A phenylalanine on a helix of the target, a polyketide cyclase/dehydrase from Halobacteria, offered its aromatic ring to a 72-residue minibinder. Around it lay leucines, a proline and histidines, with arginines on one helix and glutamates on another.

Target sequence: MSDRSEGPSGPLDVPTLEVLARRGSSHPLVAAWAFRPDSISPRVLELELDRTQYPGTVASVRVDVRWFTGGDYTVHYLESRETGAWQCRWDRHPKPDAPREHFHPPPDAAPTVEPSPLDGTHHLEVLFGALEWIGERVAELHDA

Starting binder sequence: QRSIYAAMEAIARFMFETEGVSTSEFYLFLSLVEELADPEDGDEDDEEEEELAEAFFRILERALRRRRRRRQ

Structure prediction before any mutation:
């Protein structure tokens, strides 16, 4: 009997995370990257974004990526601010009463999901789609 | 020898310089070309090359459609 069909399926896709680290770091918003807990046992790709591109003061800005061999993923965007966290998450995994690809909207990565705004299924498309969304967020912050 | 990949990069650069794609789309194009151009020996899998190429051209097609819509 298969386990729950909620959540990502399959083992972590370490080769895909390595591609995402190598190519994602070329994006101008990305300042650095690291694997957690470490490069020997990579479970999460952390992309540190460039705070200097944000207006005002943020303590940190990052994207955390998990990718699984079945194509499921979580891409979590977090702004850590003095006033608290501002965050959202793009997911692909089975979820009752929701599309497999769904979005937990800001500011709290709300448990009530929306259809994912990301287009495409290839892991580079997903990451750069999220980075494009984030770039639009940054532009909106400057216009406010 | 990789003149096809050089042509794909030139297309991506042209689209970026003419404002046909966003910054993120440009770096996505470059990333796809670089993955296609890297001679990774463990990548005998034609399916991966097809996926990369299909992603490139799918994204290019979307950018060209946006460009045409600006003509009225």
């Amino acid at each position: 009997m298969s386990d729950r069909s909620e959540g990502p399926s399959g083992p972590l896709d370490v080769p895909t995370l390595e591609v995402l680290a190598r190519r994602g770091s070329s994006h101008p918003l990305v300042a650095a990257w690291a694997f957690r807990p470490d490069s020997i046992s990579p479970r999460v790709l952390e992309l540190e974004l460039d705070r200097t591109q944000y207006p005002g003061t943020v303590a940190s800005v990052r994207v955390d990526v998990r990718w699984f061999t079945g194509g499921d993923y979580t891409v979590h965007y977090l702004e850590s601010r003095e006033t608290g966290a501002w965050q959202c998450r793009w997911d692909r995994h089975p979820k009752p009463d929701a599309p497999r690809e769904h979005f937990h909207p800001p500011p709290d990565a709300a448990p009530t999901v929306e259809p994912s705004p990301l287009d495409g299924t290839h892991h580079l498309e997903v990451l750069f789609g999220a980075l494009e969304w984030i770039g639009e967020r940054v532009a909106e912050l400057h216009d406010a | 020898q990789r003149s096809i990949y050089a042509a794909m990069e030139a297309i991506a650069r042209f689209m970026f310089e003419t404002e046909g794609v966003s910054t993120s789309e440009f770096y996505l194009f470059l990333s796809l070309v670089e993955e296609l151009a890297d001679p990774e020996d463990g990548d005998e899998d034609d399916e991966e090359e097809e996926e990369l190429a299909e992603a490139f051209f799918r994204i290019l097609e979307r950018a060209l459609r946006r460009r045409r819509r600006r003509r009225q």

All structures and outcomes described here were computed, so every judgment of binding is a prediction and none is a measurement.

The starting binder lay against the site mainly through helix 2. Its Y27, L28 and S31 surrounded that phenylalanine, target F128, while E34, E35 and the loop residue D38 formed salt bridges with target R23. From helix 3, R58 and R62 paired with target E125 and D119, respectively. Throughout, target residues are identified as such, and all others belong to the binder.

The first variant was D38Y/A55I. D38, in the loop after helix 2, had paired with target R23, and A55 in helix 3 had rested against target E125. On evaluation, this binder was predicted to bind more strongly than the starting design. Y38 made no lasting contact, but I55 reached target H122 as well as E125, and L52 also met that histidine. Packing was lost between L32 and target L124, E35 and target R23, and I59 and target E125. Better nonpolar coverage of the histidine may have outweighed these losses. Both mutations were carried forward into the running best.

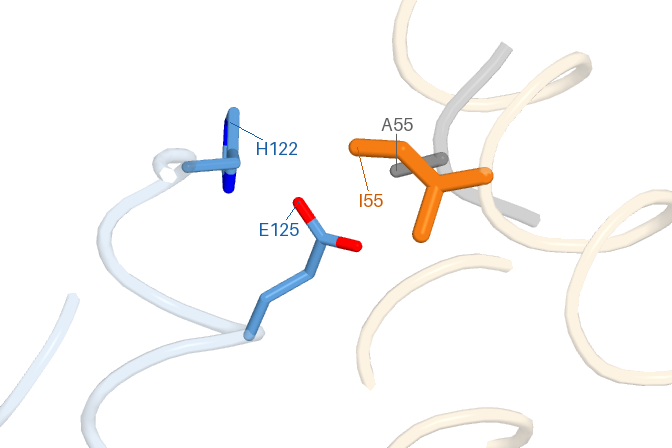
A55I beside target H122 and E125, with the old side chain in gray, the new one in orange and target residues in blue. Throughout, dashed lines are the polar contacts of just the one model drawn; only those that persist from model to model count as bonds in the text.

L28F/Y38E changed a helix 2 leucine that lay against target L124 and F128, and a loop tyrosine with no regular partner. After these mutations, the binder was expected to bind far more loosely. It could not be placed reliably on the target, so its contacts were unknown. The larger ring at position 28 may have fitted poorly among the neighbors it then had, although the two mutations were not separated.

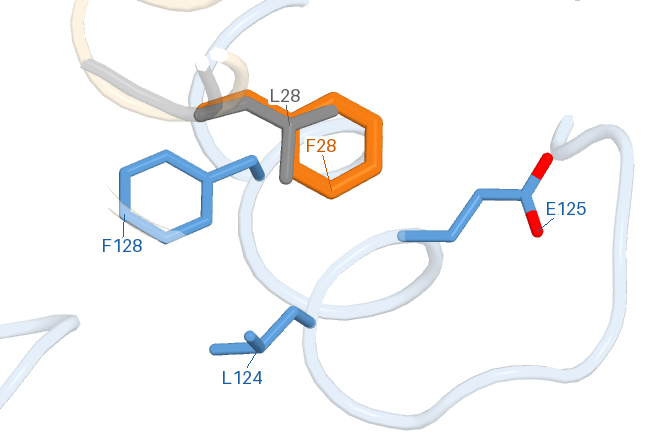
L28F with target L124, E125 and F128.

In S31M/E40H, the helix 2 serine had sat against target R23 and F128, while the loop glutamate had only grazed target R22. The variant's modelled grip was much looser than that of the running best. No dependable bound structure emerged. One possibility is that methionine was too long for the space the serine had occupied.

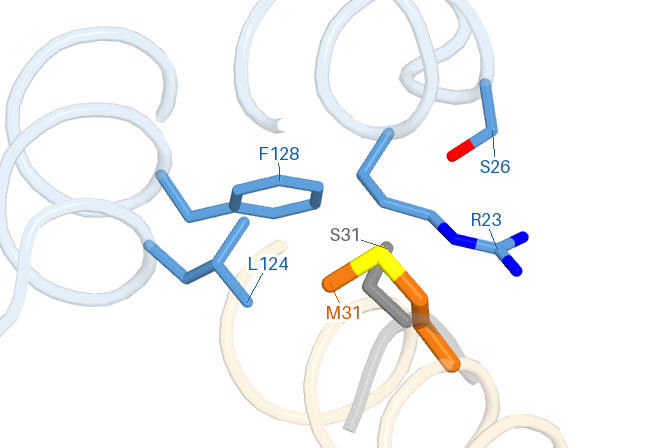
S31M with target R23, S26, L124 and F128.

Y27Q/L28Y/E35D/E51D involved both contacting helices. In helix 2, Y27 had touched target S26, P28 and F128, L28 had touched target L124 and F128, and E35 had paired with target R22 and R23. E51 in helix 3 had met target H122. Predicted affinity decreased sharply, and the binding geometry was uncertain. Removing one ring, bringing a hydroxyl to a nonpolar patch and shortening two acids could each have contributed.

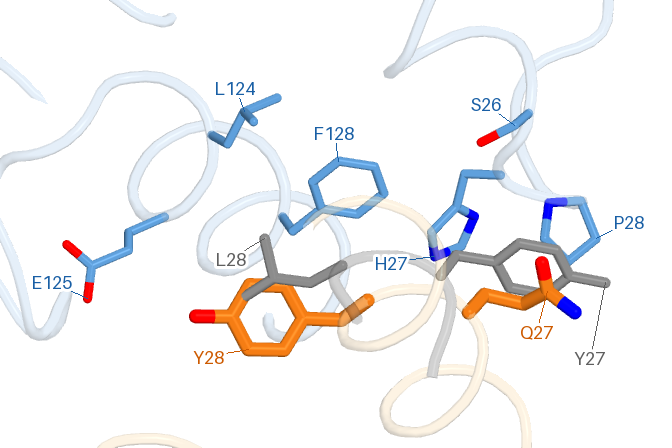
L28Y and Y27Q, superimposed on the earlier design's pose, with target S26, H27, P28, L124, E125 and F128.

E35D/I55T altered the helix 2 partner of target R22 and R23, together with the helix 3 residue covering target H122 and E125. The prediction was that it greatly weakened binding. The model settled on no trustworthy arrangement. Aspartate keeps the charge of glutamate with less reach, and threonine keeps the branching of isoleucine with less nonpolar surface, so either might have fallen short of its partners.

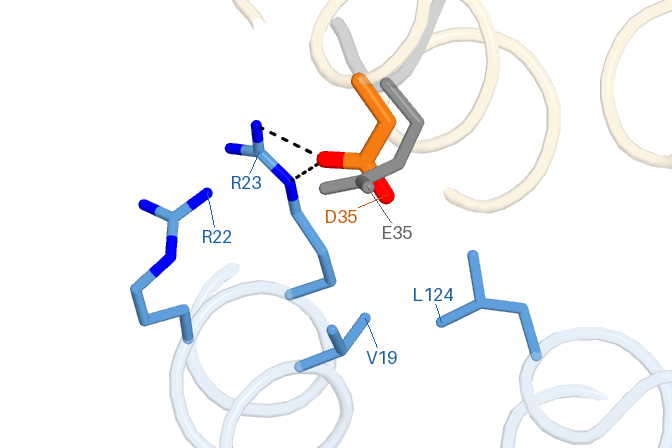
E35D with target V19, R22, R23 and L124.

S22Y/L28F/S31E/R62Y replaced a loop serine that brushed target E132, two helix 2 residues adjoining target F128, and the helix 3 arginine paired with target D119. The computed verdict was a severely impaired binder, with no reliable placement. Crowding a charged glutamate against an aromatic ring, or giving up the arginine's salt bridge, were plausible costs.

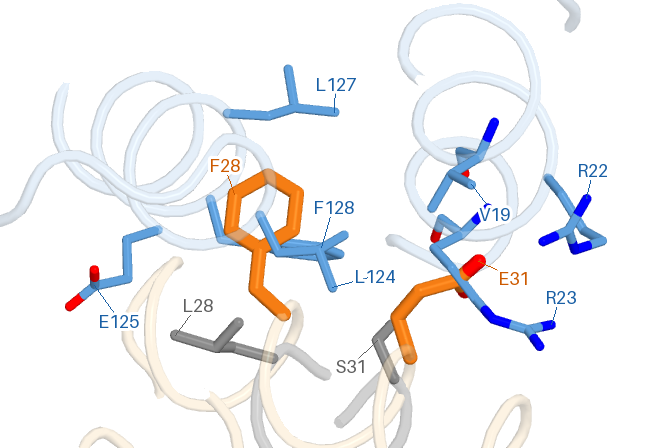
L28F and S31E, laid onto the earlier design's pose, with target residues including R23, L124, E125 and F128.

Next came S22T/S24T/L28F/S31A. The loop residue S22 had scarcely reached target E132. In helix 2, S24 had hydrogen-bonded to target H27 and the backbone of target E132, L28 had touched target L124 and F128, and S31 had touched target R23 and F128. When evaluated, this binder was predicted to bind more strongly than the running best.

T22 now hydrogen-bonded to target E132. T24 lost the backbone bond but kept the one to target H27, and nestled among target H27, F128, L131 and E132. F28 spanned target L124, E125 and F128, while A31 kept the serine's partners. Y27 shifted from target S26 and F128 to target H27, and E48 gained a hydrogen bond to target H122. Threonine probably added packing through its methyl group while retaining a hydroxyl. Since L28F had also appeared in two weaker variants, its value may have depended on the accompanying residues. All four mutations were carried forward, with the credit shared.

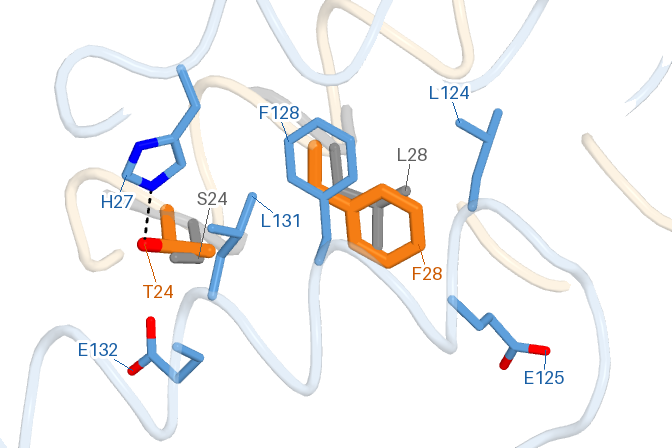
S24T and L28F with target H27, L124, E125, F128, L131 and E132.

In the running best, helix 2 placed T23 against target P28 and both E34 and E35 at target R23, while the loop residue E40 paired with target R22. After T23S/E34D/E35A/E40A, binding was predicted to be far looser. S23 hardly reached the proline, A40 had no stable contact, and A31 lost target R23. That arginine gained a salt bridge from D34 and backbone hydrogen bonds with D34 and Y38, but A35 merely leaned on it. The new bonds apparently did not repay the lost salt bridges and packing.

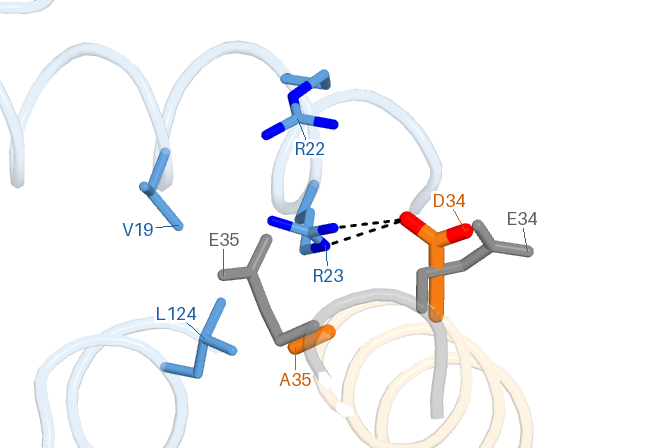
E35A and E34D with target V19, R22, R23 and L124.

T23I/E25D changed the start of helix 2, where T23 rested on target P28 and E25 skimmed target E132. The variant's predicted grip was looser than before. I23 made only marginal contact with the proline, and D25 sat near the like charge of target E132. R62 and R66 gained salt bridges to target E125 and E132, but Y27 lost target H27, and E48 and L52 lost target H122. Repulsion or altered packing may have nudged the binder away from the histidines.

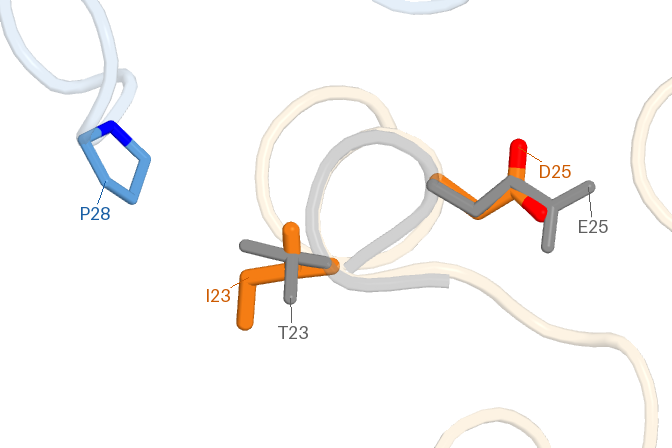
T23I and E25D with target P28.

A10E/T18G lay in helix 1, where neither residue had consistently touched the target. The variant's computed affinity decreased. The new residues made no regular contacts either, so the interface did not explain the result. Glycine favors helices poorly and might have destabilized the binder's own fold.

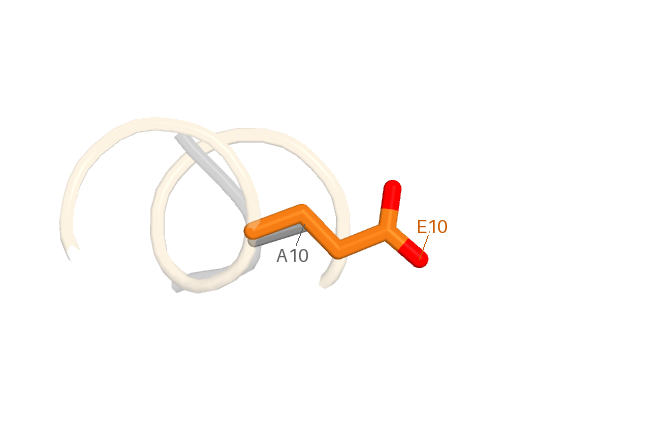
A10E, with no target residue near enough to be drawn.

F28H/E35T replaced two helix 2 residues, the ring lying across target L124, E125 and F128 and the acid paired with target R23. The calculation suggested greatly weakened binding, and gave no credible bound arrangement. Histidine was probably too polar for that patch, and threonine could not supply a salt bridge.

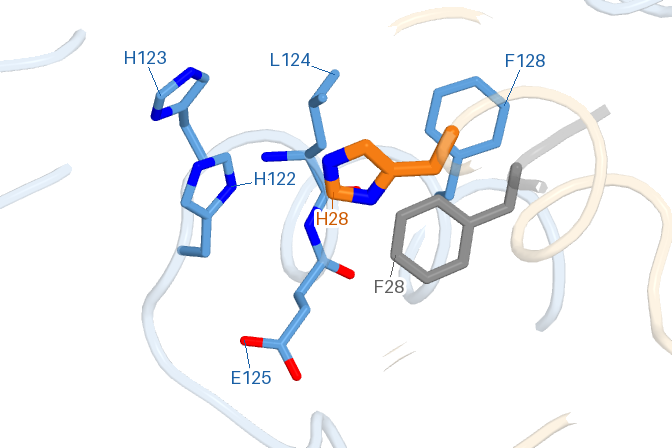
F28H, overlaid on the earlier design's pose, with target H122, H123, L124, E125 and F128.

Y27L/E35I also lay in helix 2, where Y27 had covered target H27 and P28 and E35 had paired with target R23. The predicted verdict was a greatly impaired binder. L27 kept the tyrosine's partners, but I35 only brushed target R23 and L124. A31 lost target F128, and E48 and E51 lost target H122. The missing salt bridge was a likely contributor, although leucine may also have seated the helix differently.

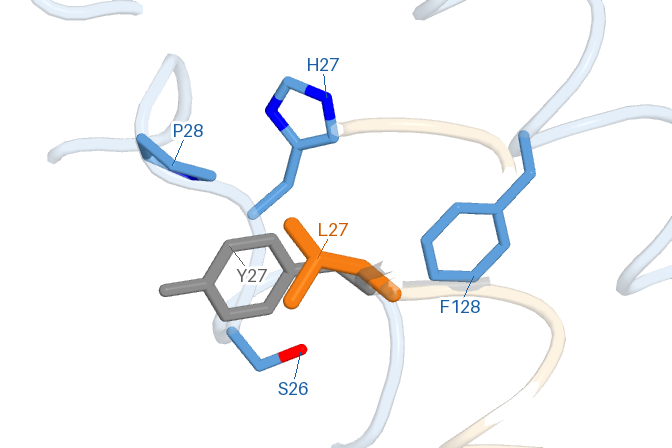
Y27L with target S26, H27, P28 and F128.

T24L/F28E changed the helix 2 threonine that hydrogen-bonded to target H27 and the phenylalanine that covered target L124, E125 and F128. Once evaluated, this binder was expected to bind far more weakly than the running best. Its position on the target was unresolved. Leucine lacks the bonding hydroxyl, and glutamate would presumably have been unwelcome among nonpolar side chains and beside target E125.

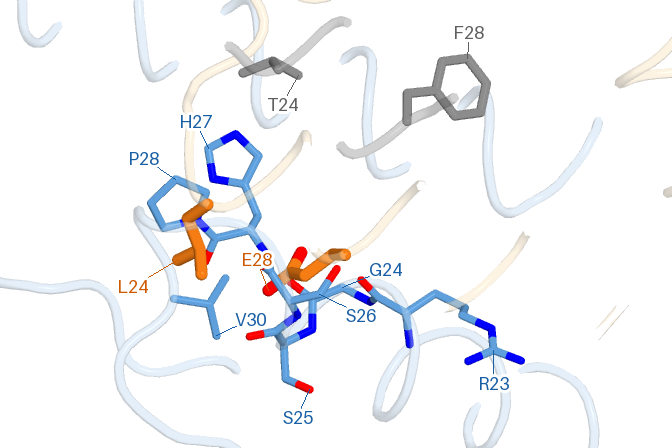
T24L and F28E, placed on the earlier design's pose, with target residues including R23, S26, H27 and P28.

Y27W/A31G enlarged the helix 2 ring touching target H27 and P28 and removed the methyl group touching target R23 and F128. After these mutations, the binder was predicted to hold much more loosely. No contacts could be assigned with confidence. Tryptophan may have been too bulky, while glycine may have cost both packing and helix stability.

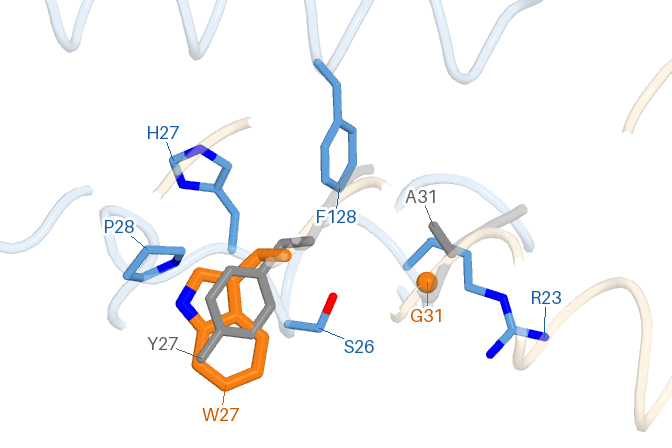
Y27W and A31G with target R23, S26, H27, P28 and F128.

T23N/E40R/E51F/R58S was spread across the interface. T23 in helix 2 had touched target P28, the loop residue E40 had paired with target R22, and in helix 3 E51 had met target H122 while R58 paired with target E125. The modelled grip was far looser than before, without a well-defined complex. Setting arginine opposite arginine while deleting another salt bridge probably spoiled the match of charges.

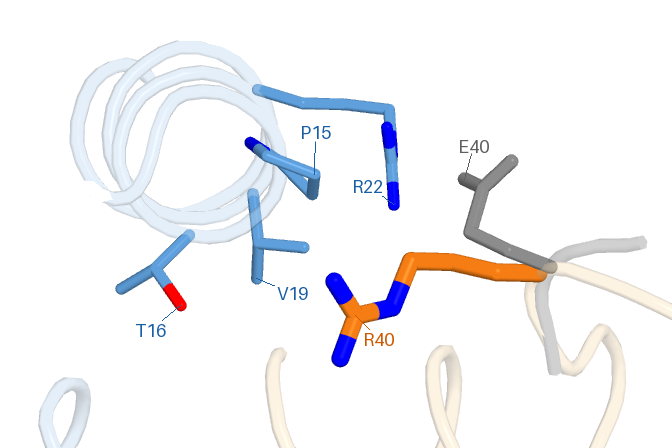
E40R with target P15, T16, V19 and R22.

In Y27W/L32M/E48K/E51D, the helix 2 tyrosine had lain on target H27 and P28, and the leucine had grazed target L124. Both helix 3 glutamates had contacted target H122, E48 through a hydrogen bond. Predicted affinity fell steeply, and no reliable structure of the complex resulted. Tryptophan at position 27 was again suspect, but disturbing the acids around target H122 was also a plausible cause.

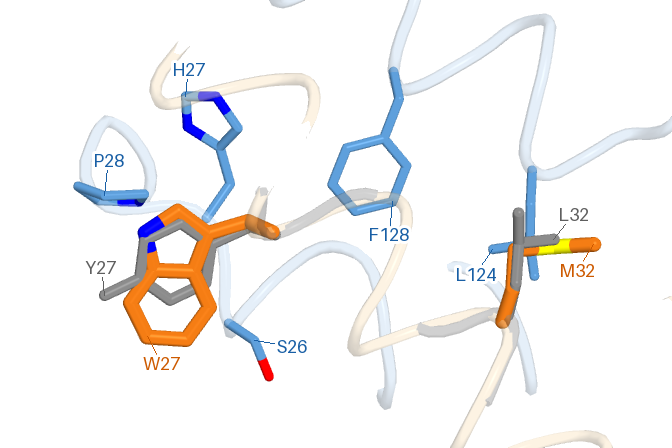
Y27W and L32M with target S26, H27, P28, L124 and F128.

I4L/Y38E changed a helix 1 residue with no regular target contact and a loop tyrosine that just reached target R23. The prediction was that it strengthened binding. L4 stayed out of the interface, whereas E38 formed salt bridges with target R22 and R23. Those bridges were the likelier explanation, although I4L was not tested separately. Y38E had earlier fared badly alongside L28F in a different background, a reminder that a weak variant does not condemn each of its mutations. Both mutations entered the running best.

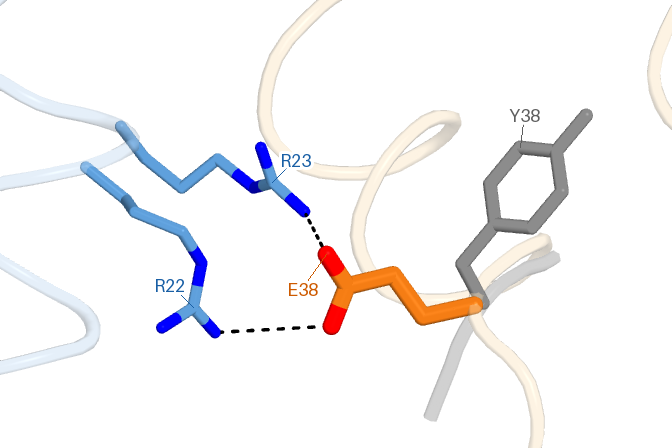
Y38E with target R22 and R23.

F28L/E38K/E51Q/L52R replaced the helix 2 ring on target L124, E125 and F128, the loop acid paired with target R22 and R23, and two helix 3 residues against target H122. The computed verdict was a much impaired binder. L28 kept the ring's partners, but K38, Q51 and R52 found none that lasted. I55 and R58 lost target E125, and Y27 traded target H27 for target F128. New contacts from T24 to target E132 and from L32 to target L124 evidently did not compensate. Reversing a charge beside the arginines and uncovering target H122 were the likely costs.

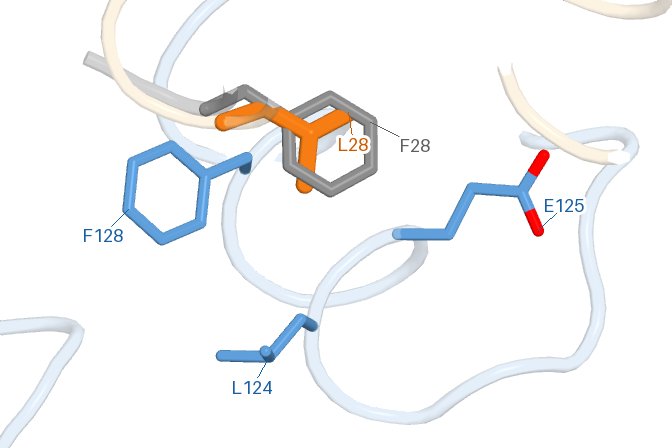
F28L with target L124, E125 and F128.

The best design overall was therefore the I4L/Y38E variant, which differed from the start by I4L/S22T/S24T/L28F/S31A/D38E/A55I. It was predicted to bind far better than the starting design, with a confidently modelled interface.

Final binder sequence: QRSLYAAMEAIARFMFETEGVTTTEFYFFLALVEELAEPEDGDEDDEEEEELAEIFFRILERALRRRRRRRQ

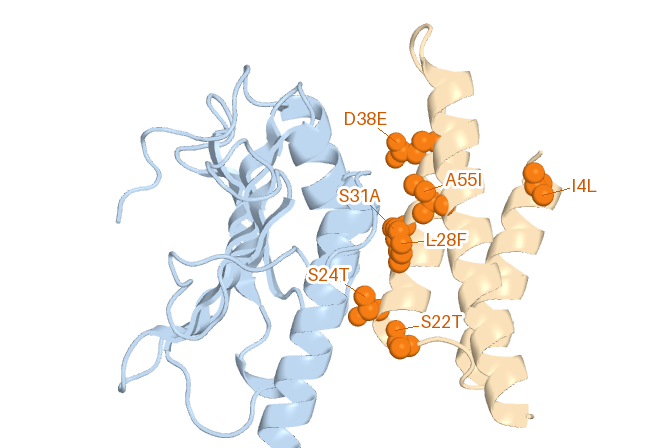
The final complex, with the target in pale blue, the binder in pale orange and side chains that differ from the start as orange spheres.

Because mutations always came in groups, the preferences of single positions remained inferences. Around target F128, the predictions favored a closely fitted helix 2, with threonine at 24 to pack and hydrogen-bond to target H27, phenylalanine at 28 across target L124 and F128, and a small alanine at 31. T23 and Y27 covered target P28, and T22 hydrogen-bonded to target E132. Around this core they favored complementary charges, with glutamates at 34, 35 and 38 facing target R22 and R23, and arginines at 58 and 62 facing target E125 and D119. Target H122 was best enclosed by the nonpolar L52 and I55 together with E48 and E51.

The predictions disfavored variants that put a polar or charged residue at 28, a long side chain or glycine at 31, or a positive charge at 38 or 40 near the target's arginines. They also disfavored every variant that replaced T23 or Y27, or that shortened or neutralized E35.